# Fitting a helical minibinder to a nucleoside 2-deoxyribosyltransferase

The surface this binder covers has two parts: an exposed helix near the target's N terminus, and the nearby C-terminal tail. The target is a nucleoside 2-deoxyribosyltransferase from a marine sediment metagenome, and the binder is a 64-residue pair of helices.

Target sequence: MSLMVYLSGPISGKSFEEATDWRKEVSIELHIAGFRVRDPLRGKSFSPMSHQKKINPKEYNASNNPTLSDKALKNRDKLDVLSSDIVLANFMEASQVSIGTVFELAWAEDHNKLVIVALPKKDTLHDHPFIRESAVIFHSLEDAVRYTVSCGVEEMTRD

Starting binder: SKEELIAELRRRINRGQYPKMKRELKKIAEENADDQDKMARTVSAARPRLRARFLKERRAILAQ

A model of the two together, with the target as the first chain:
Amino acid sequence: MSLMVYLSGPISGKSFEEATDWRKEVSIELHIAGFRVRDPLRGKSFSPMSHQKKINPKEYNASNNPTLSDKALKNRDKLDVLSSDIVLANFMEASQVSIGTVFELAWAEDHNKLVIVALPKKDTLHDHPFIRESAVIFHSLEDAVRYTVSCGVEEMTRD
Amino acid sequence: SKEELIAELRRRINRGQYPKMKRELKKIAEENADDQDKMARTVSAARPRLRARFLKERRAILAQ
């Protein structure tokens, strides 16, 4: 029995590497600790084929494919959150407000998921009472991940 | 009580043995770091084997 962790955090306004590098590193730590990981960027950059595959942005034009519409992509993200046990949200390097991440936190709280947030101490973008009251707050990604791992440690040693 | 002593010994064994299992899994993850899907599959395959070895060793220690 393994817990599922959804890796939430800003994507818009970030380079692909900025959005994916921390998720890759956290995924390794969580898999080692026995968690399953749900990454909203899965299948885009960390497969063995990603450095050989060139993504044509025009192929993702949602106006011609309903499975790629904004509504379909939002619905997938919502299903991912609702199918997870824990949402880990990383605001540590946010450069602008992430409306999508805030939606994911709200969905998680409404469905009684454990919400864990990494937020800078002097953050002016996401340091908001609704976020503070929806989550366990840490001021580094390392501490947030350490807390997440502690939620599953008993499962690894359980007979 | 006897139950409390066994629980304390179990906690001591966990503290000593769990980091060893983590280090082995980390080595496997790092050997596959360039392929995240393979890393996840390989770590997931190794975990139940390493967990079973850990639990067997702990049971043996607690039985003496």

All structures and outcomes here are predictions from modelled interfaces, not measurements. Each mutant is built on the best design so far and compared with it, and only favorable mutants are carried forward.

## The end of the target helix

R47L is computed to be unfavorable. Binder Arg47, on the second helix, hydrogen-bonds to the backbone of target Ile32 and rests against Gly34 and Met156, linking helix and tail. Leucine's shorter side chain cannot hydrogen-bond, which may be why this mutant has no reliable pose.

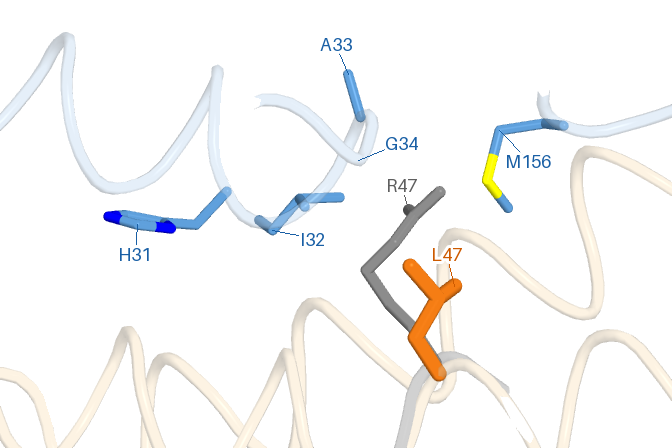
R47L overlaid on the earlier pose near target Ile32, Gly34 and Met156, with the old side chain gray, the new one orange and target residues blue. In every panel, a dashed line is a polar contact in that particular model; the text follows the consensus of the predictions, so the two can differ.

N14A/R47V is also computed to be unfavorable. It shortens binder Asn14, which lies against target Thr157, and replaces Arg47 with another nonpolar residue. The binder's placement is uncertain, and the two effects cannot be separated.

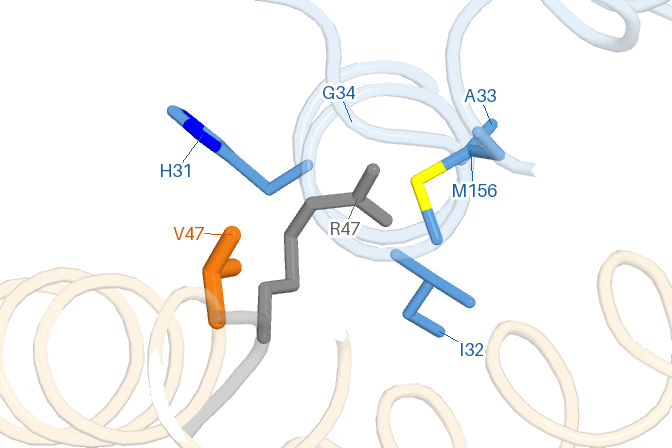
R47V overlaid on the earlier pose near target Ile32 and Met156.

## Along the binder's first helix

Y18R is computed to be favorable and is kept. Binder Tyr18 leans on target Met156, whereas Arg18 meets Thr157 and forms a salt bridge with Glu154. A positive side chain plausibly suits this acidic tail. Farther away, binder Asp34 gains a salt bridge with target Lys24.

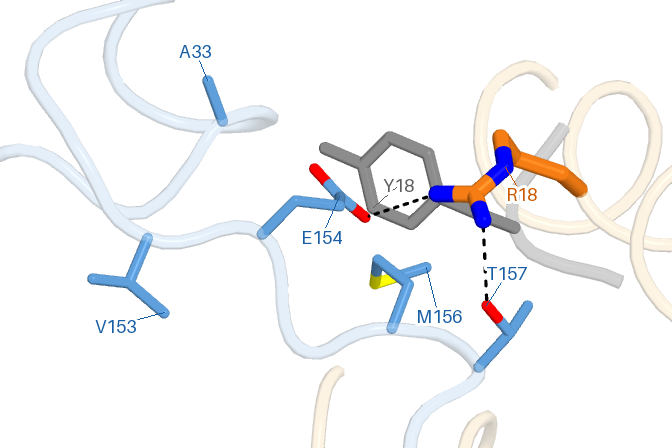
Y18R beside target Glu154, Met156 and Thr157.

For N14H/K22Y the computed effect is favorable, and both changes carry forward. Binder Asn14 only grazes target Thr157, while His14 nestles against the tail and hydrogen-bonds to the Met156 backbone. Binder Tyr22 trades lysine's salt bridge with target Glu29 for a hydrogen bond and packing, still covering Ile32. Either change could supply the gain.

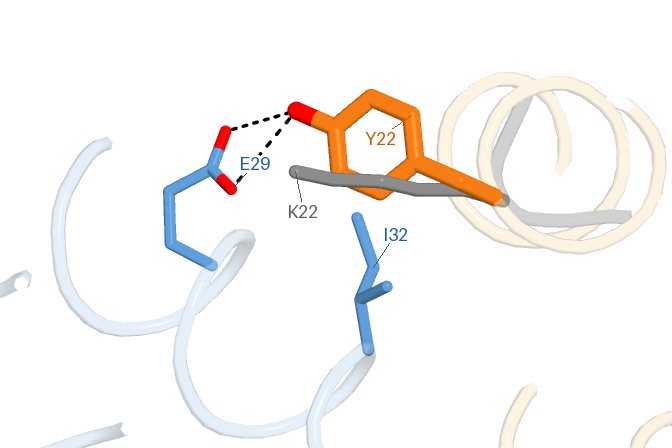
K22Y beside target Glu29 and Ile32.

Q17F/M21A is computed to be strongly unfavorable. Beforehand, binder Met21 sits against target Met156, which binder Gln17 only brushes. Afterward, no dependable pose emerges, so contacts cannot establish the cause.

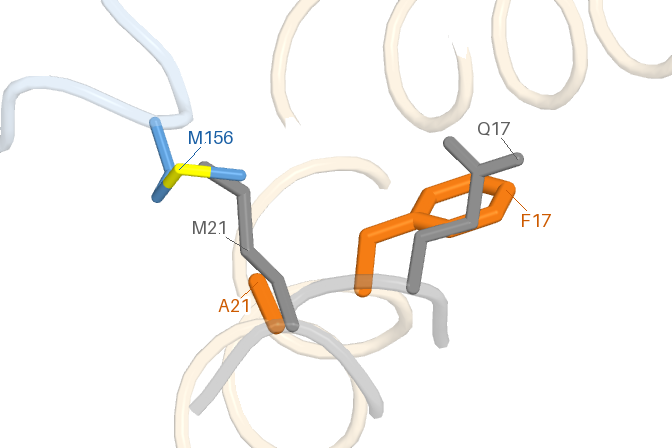
Q17F and M21A beside target Met156.

L5E/H14N/Q17F/Q36E is computed to be favorable and becomes the best design so far. Binder Glu5 and Phe17 make no lasting contact, and Asn14 touches target Thr157 but gives up histidine's hydrogen bond. On the second helix, binder Glu36 keeps glutamine's bond to target Ser27 but loses the one to Asp39, now a nearby like charge. Binder Lys26, Ala40 and Arg47 gain packing, yet the contacts do not clearly explain the improvement.

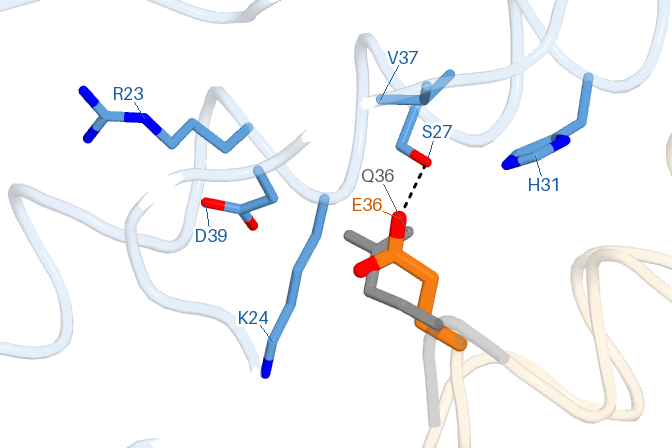
Q36E beside target Ser27 and Asp39.

With M21A/P48K, the prediction is favorable, and both changes stay. Binder Ala21 scarcely reaches target Met156, and position 48 has no steady contact before or after. However, binder Phe17 now meets target Thr157, and binder Ala29 meets target Ile32. The design now includes the previously unfavorable Q17F/M21A pair, so that pair's effect appears to depend on the surrounding sequence.

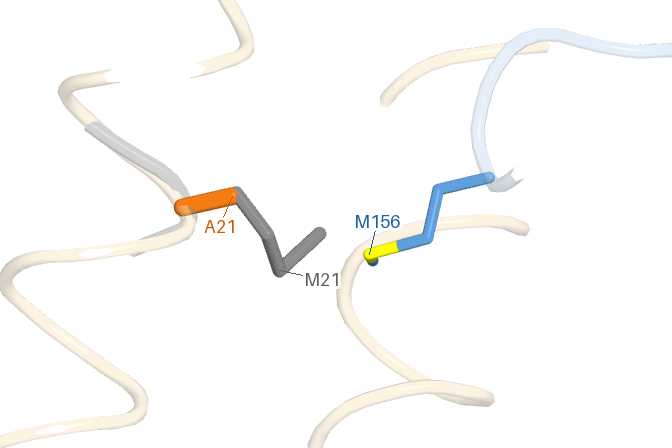
M21A beside target Met156.

## The polar edge of the target helix

A33D/D34V/E36Y/A40G is computed to be strongly unfavorable. In the binder's loop, Asp33 adds a charge while Val34 removes the acid that is by now paired again with target Lys24. Binder Glu36, bonded to target Ser27, and binder Ala40, against target His31, are also replaced. Without a trustworthy pose, no one change can be blamed.

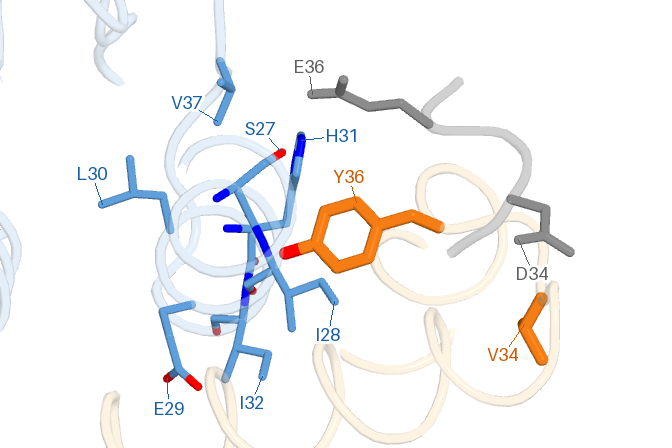
E36Y and D34V overlaid on the earlier pose near target Ser27, Ile28 and His31.

The computed effect of E36F/R51L is strongly unfavorable. Binder Phe36 loses the hydrogen bond to target Ser27 and finds no steady partner. Binder Leu51 loses arginine's bond to the backbone of target Arg158 and hardly reaches Met156. Nonpolar side chains may thus release anchors at both ends of the site.

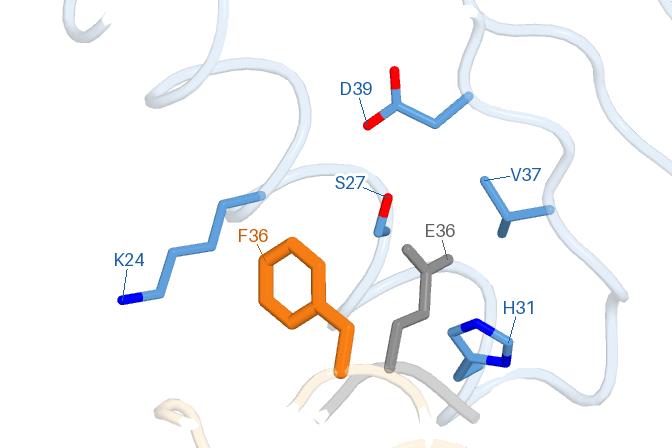
E36F beside target Ser27, His31 and Asp39.

## Packing across the target's tail and helix

F17W/E30K is computed to be roughly neutral and is not kept. Binder Trp17 covers target Met156 and Thr157 as Phe17 does, suggesting that the larger ring adds little. Binder position 30 merely shifts a glancing contact from target Ile28 to Glu25.

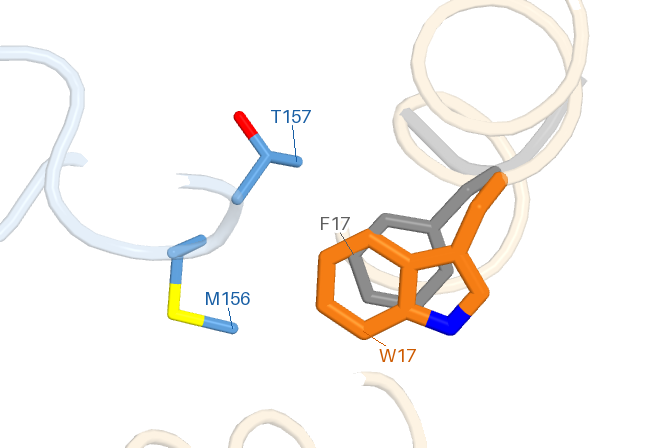
F17W beside target Met156 and Thr157.

K26V/A29V is predicted to be highly unfavorable. Binder Lys26 and Ala29 both lie on target Ile28 and Ile32, and the lysine also pairs with Glu29. The mutant cannot be placed reliably. Valine is uncharged and its branching suits helices poorly, either of which might matter.

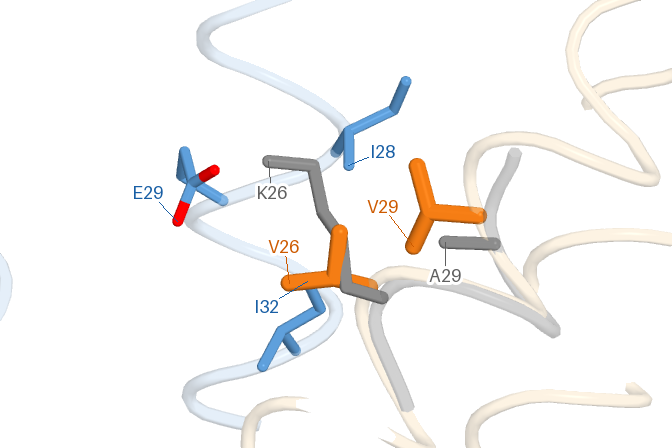
K26V and A29V overlaid on the earlier pose near target Ile28, Glu29 and Ile32.

For R18T/R58Y, the computed result is strongly unfavorable. Both binder arginines hydrogen-bond to target Thr157, and Arg58 also forms a salt bridge with target Asp159. Binder Thr18 makes no steady contact and Tyr58 only skims target Met156. Binder Arg10, Asn14 and Phe17 lose tail contacts too, suggesting a wider loosening.

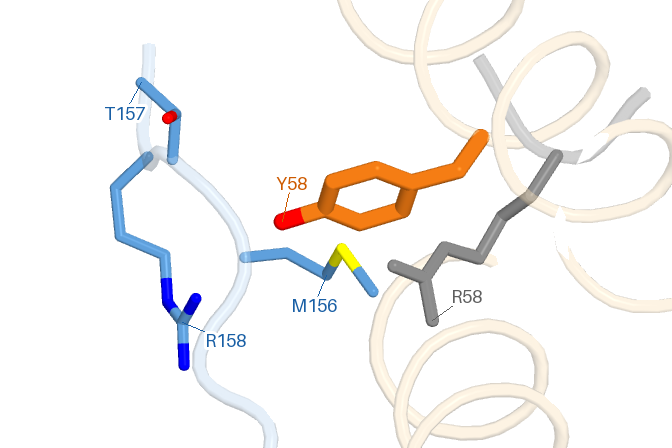
R58Y near target Met156, Thr157 and Arg158, with the old binder overlaid on the new pose.

N32D/M39F/A40S/F54W is computed to be very unfavorable. Binder Asn32 has no steady partner, but Met39 and Ala40 sit against target His31, and binder Phe54 against target Thr157. Larger replacements may crowd these spots, though there is no credible pose to confirm it.

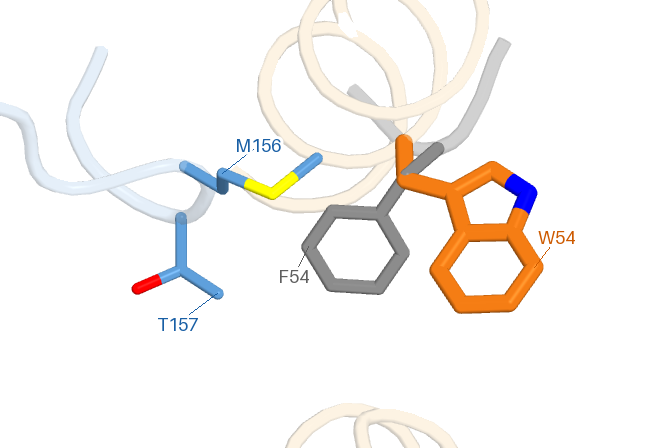
F54W overlaid on the earlier pose near target Met156 and Thr157.

R18A/D34G/V43F/L55F likewise has a strongly unfavorable computed effect. It removes the binder's polar links from Arg18 to target Thr157 and from Asp34 to target Lys24, while adding rings beside target His31 and the tail. The pose is unresolved, leaving lost bonds and added bulk both possible causes.

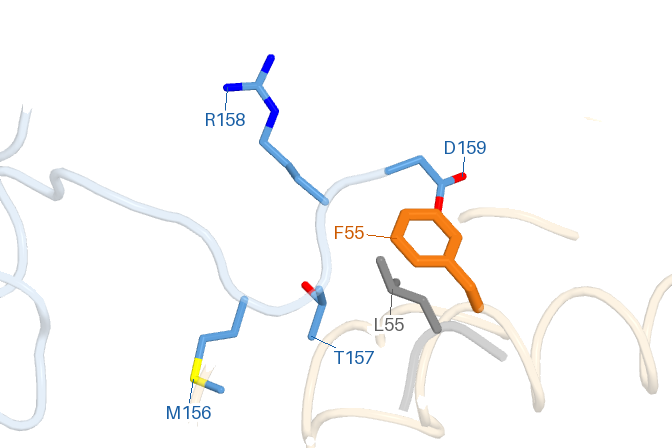
L55F overlaid on the earlier pose near target Met156 through Asp159.

R18Y/E36L is computed to be unfavorable by a wide margin. Binder Tyr18 rests on target Met156 instead of bonding to Thr157, and binder Leu36 rests on target Lys24 instead of bonding to Ser27. Packing seems a poor substitute for this pair of polar contacts.

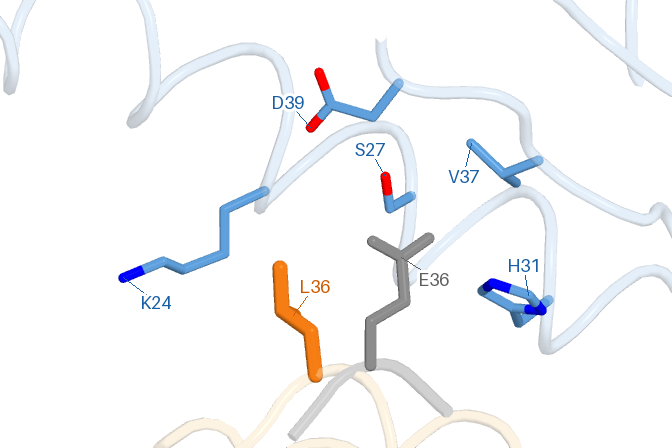
E36L beside target Lys24 and Ser27.

## Along the binder's second helix

M39R/R47Q is computed to be unfavorable. Binder Arg39 stays against target Ile28 but exchanges methionine's packing on His31 for hydrogen bonds to Ser27 and His31. Binder Gln47 bonds to the target backbone at His31 as well as Ile32, but leaves Gly34. Binder Arg51 also ends up near target Arg158, a like charge. Added hydrogen bonds do not guarantee better predicted binding.

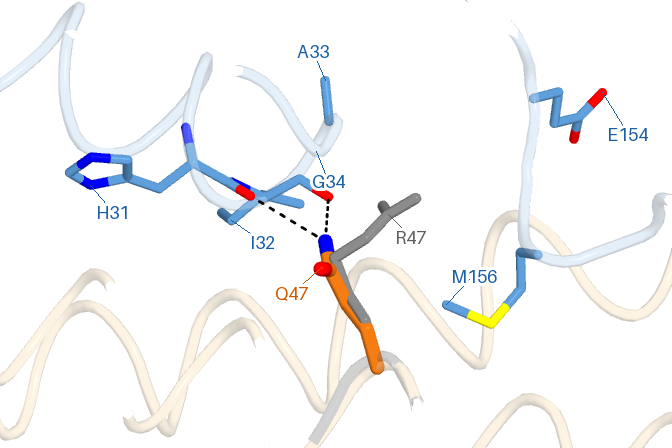
R47Q beside target His31, Ile32 and Met156.

The prediction for R10S/R51Y is strongly unfavorable. Ser10, on the binder's first helix, loses arginine's salt bridge with target Asp159. Binder Tyr51 still touches target Met156 but no longer bonds to the Arg158 backbone. Removing two positive charges probably suits the acidic tail poorly.

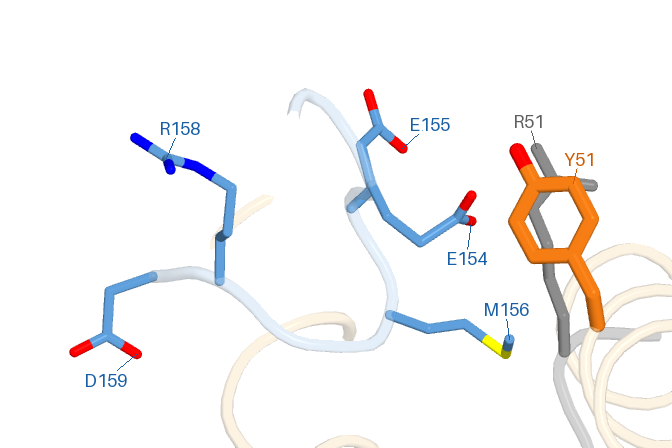
R51Y beside target Met156, Arg158 and Asp159.

A40G is computed to be strongly unfavorable. The methyl group of binder Ala40 presses on target His31, which glycine barely reaches, and distant tail contacts from binder Arg10, Asn14 and Phe17 also disappear. Lost packing, a more flexible helix or both could explain so large an effect.

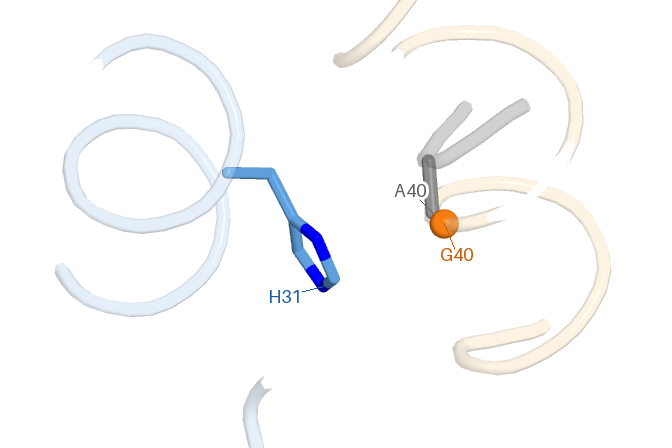
A40G beside target His31.

R18Y/E36Y/A40S/R47K is computed to be highly unfavorable. Binder Tyr36 hydrogen-bonds to target Asp39 instead of Ser27, and binder Ser40 bonds to target His31 where alanine packs. Meanwhile, binder Tyr18 and Lys47 lose the arginines' bonds to target Thr157 and Ile32, respectively. The new contacts apparently fail to compensate.

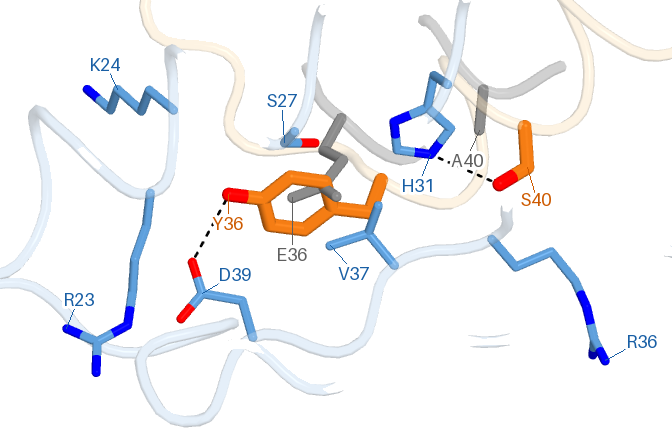
E36Y and A40S beside target Ser27, His31 and Asp39.

## The whole interface

The best design overall carries L5E/Q17F/Y18R/M21A/K22Y/Q36E/P48K and is computed to be far more favorable than the start.

Final binder: SKEEEIAELRRRINRGFRPKAYRELKKIAEENADDEDKMARTVSAARKRLRARFLKERRAILAQ

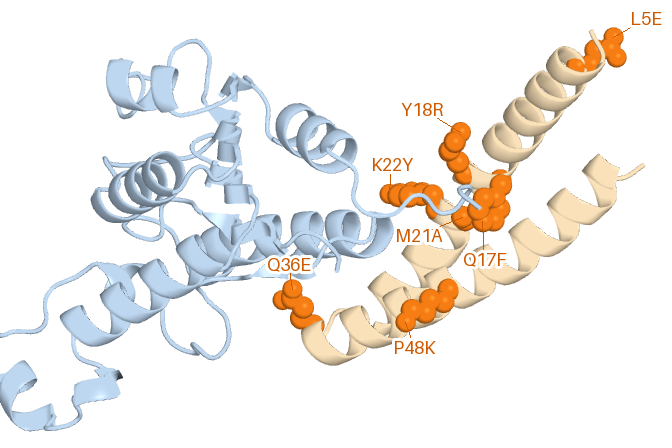
The final complex, with the target pale blue, the binder pale orange and side chains that differ from the start as orange spheres.

At the target's tail, the predictions favor arginines surrounding aromatic packing. Binder Arg10, Arg18, Arg51 and Arg58 together reach target Thr157, Asp159 and the tail backbone, while binder Phe17 and Phe54 cover the stretch formed by target Met156 and Thr157. Tryptophan appears tolerated at binder position 17.

Along the target helix, they favor binder Tyr22, Leu25, Lys26 and Ala29 over the patch around target Ile32, and binder Met39, Ala40 and Val43 around target His31. Binder Asp34 and Glu36 provide polar links to target Lys24 and Ser27, and binder Arg47 spans helix and tail.

Single changes give the clearest advice: prefer arginine to tyrosine at binder position 18, arginine to leucine at 47, and alanine to glycine at 40. More tentatively, the combined changes argue against removing the tail-facing arginines, placing hydrophobic or aromatic residues at binder position 36, or enlarging the side chains around target His31.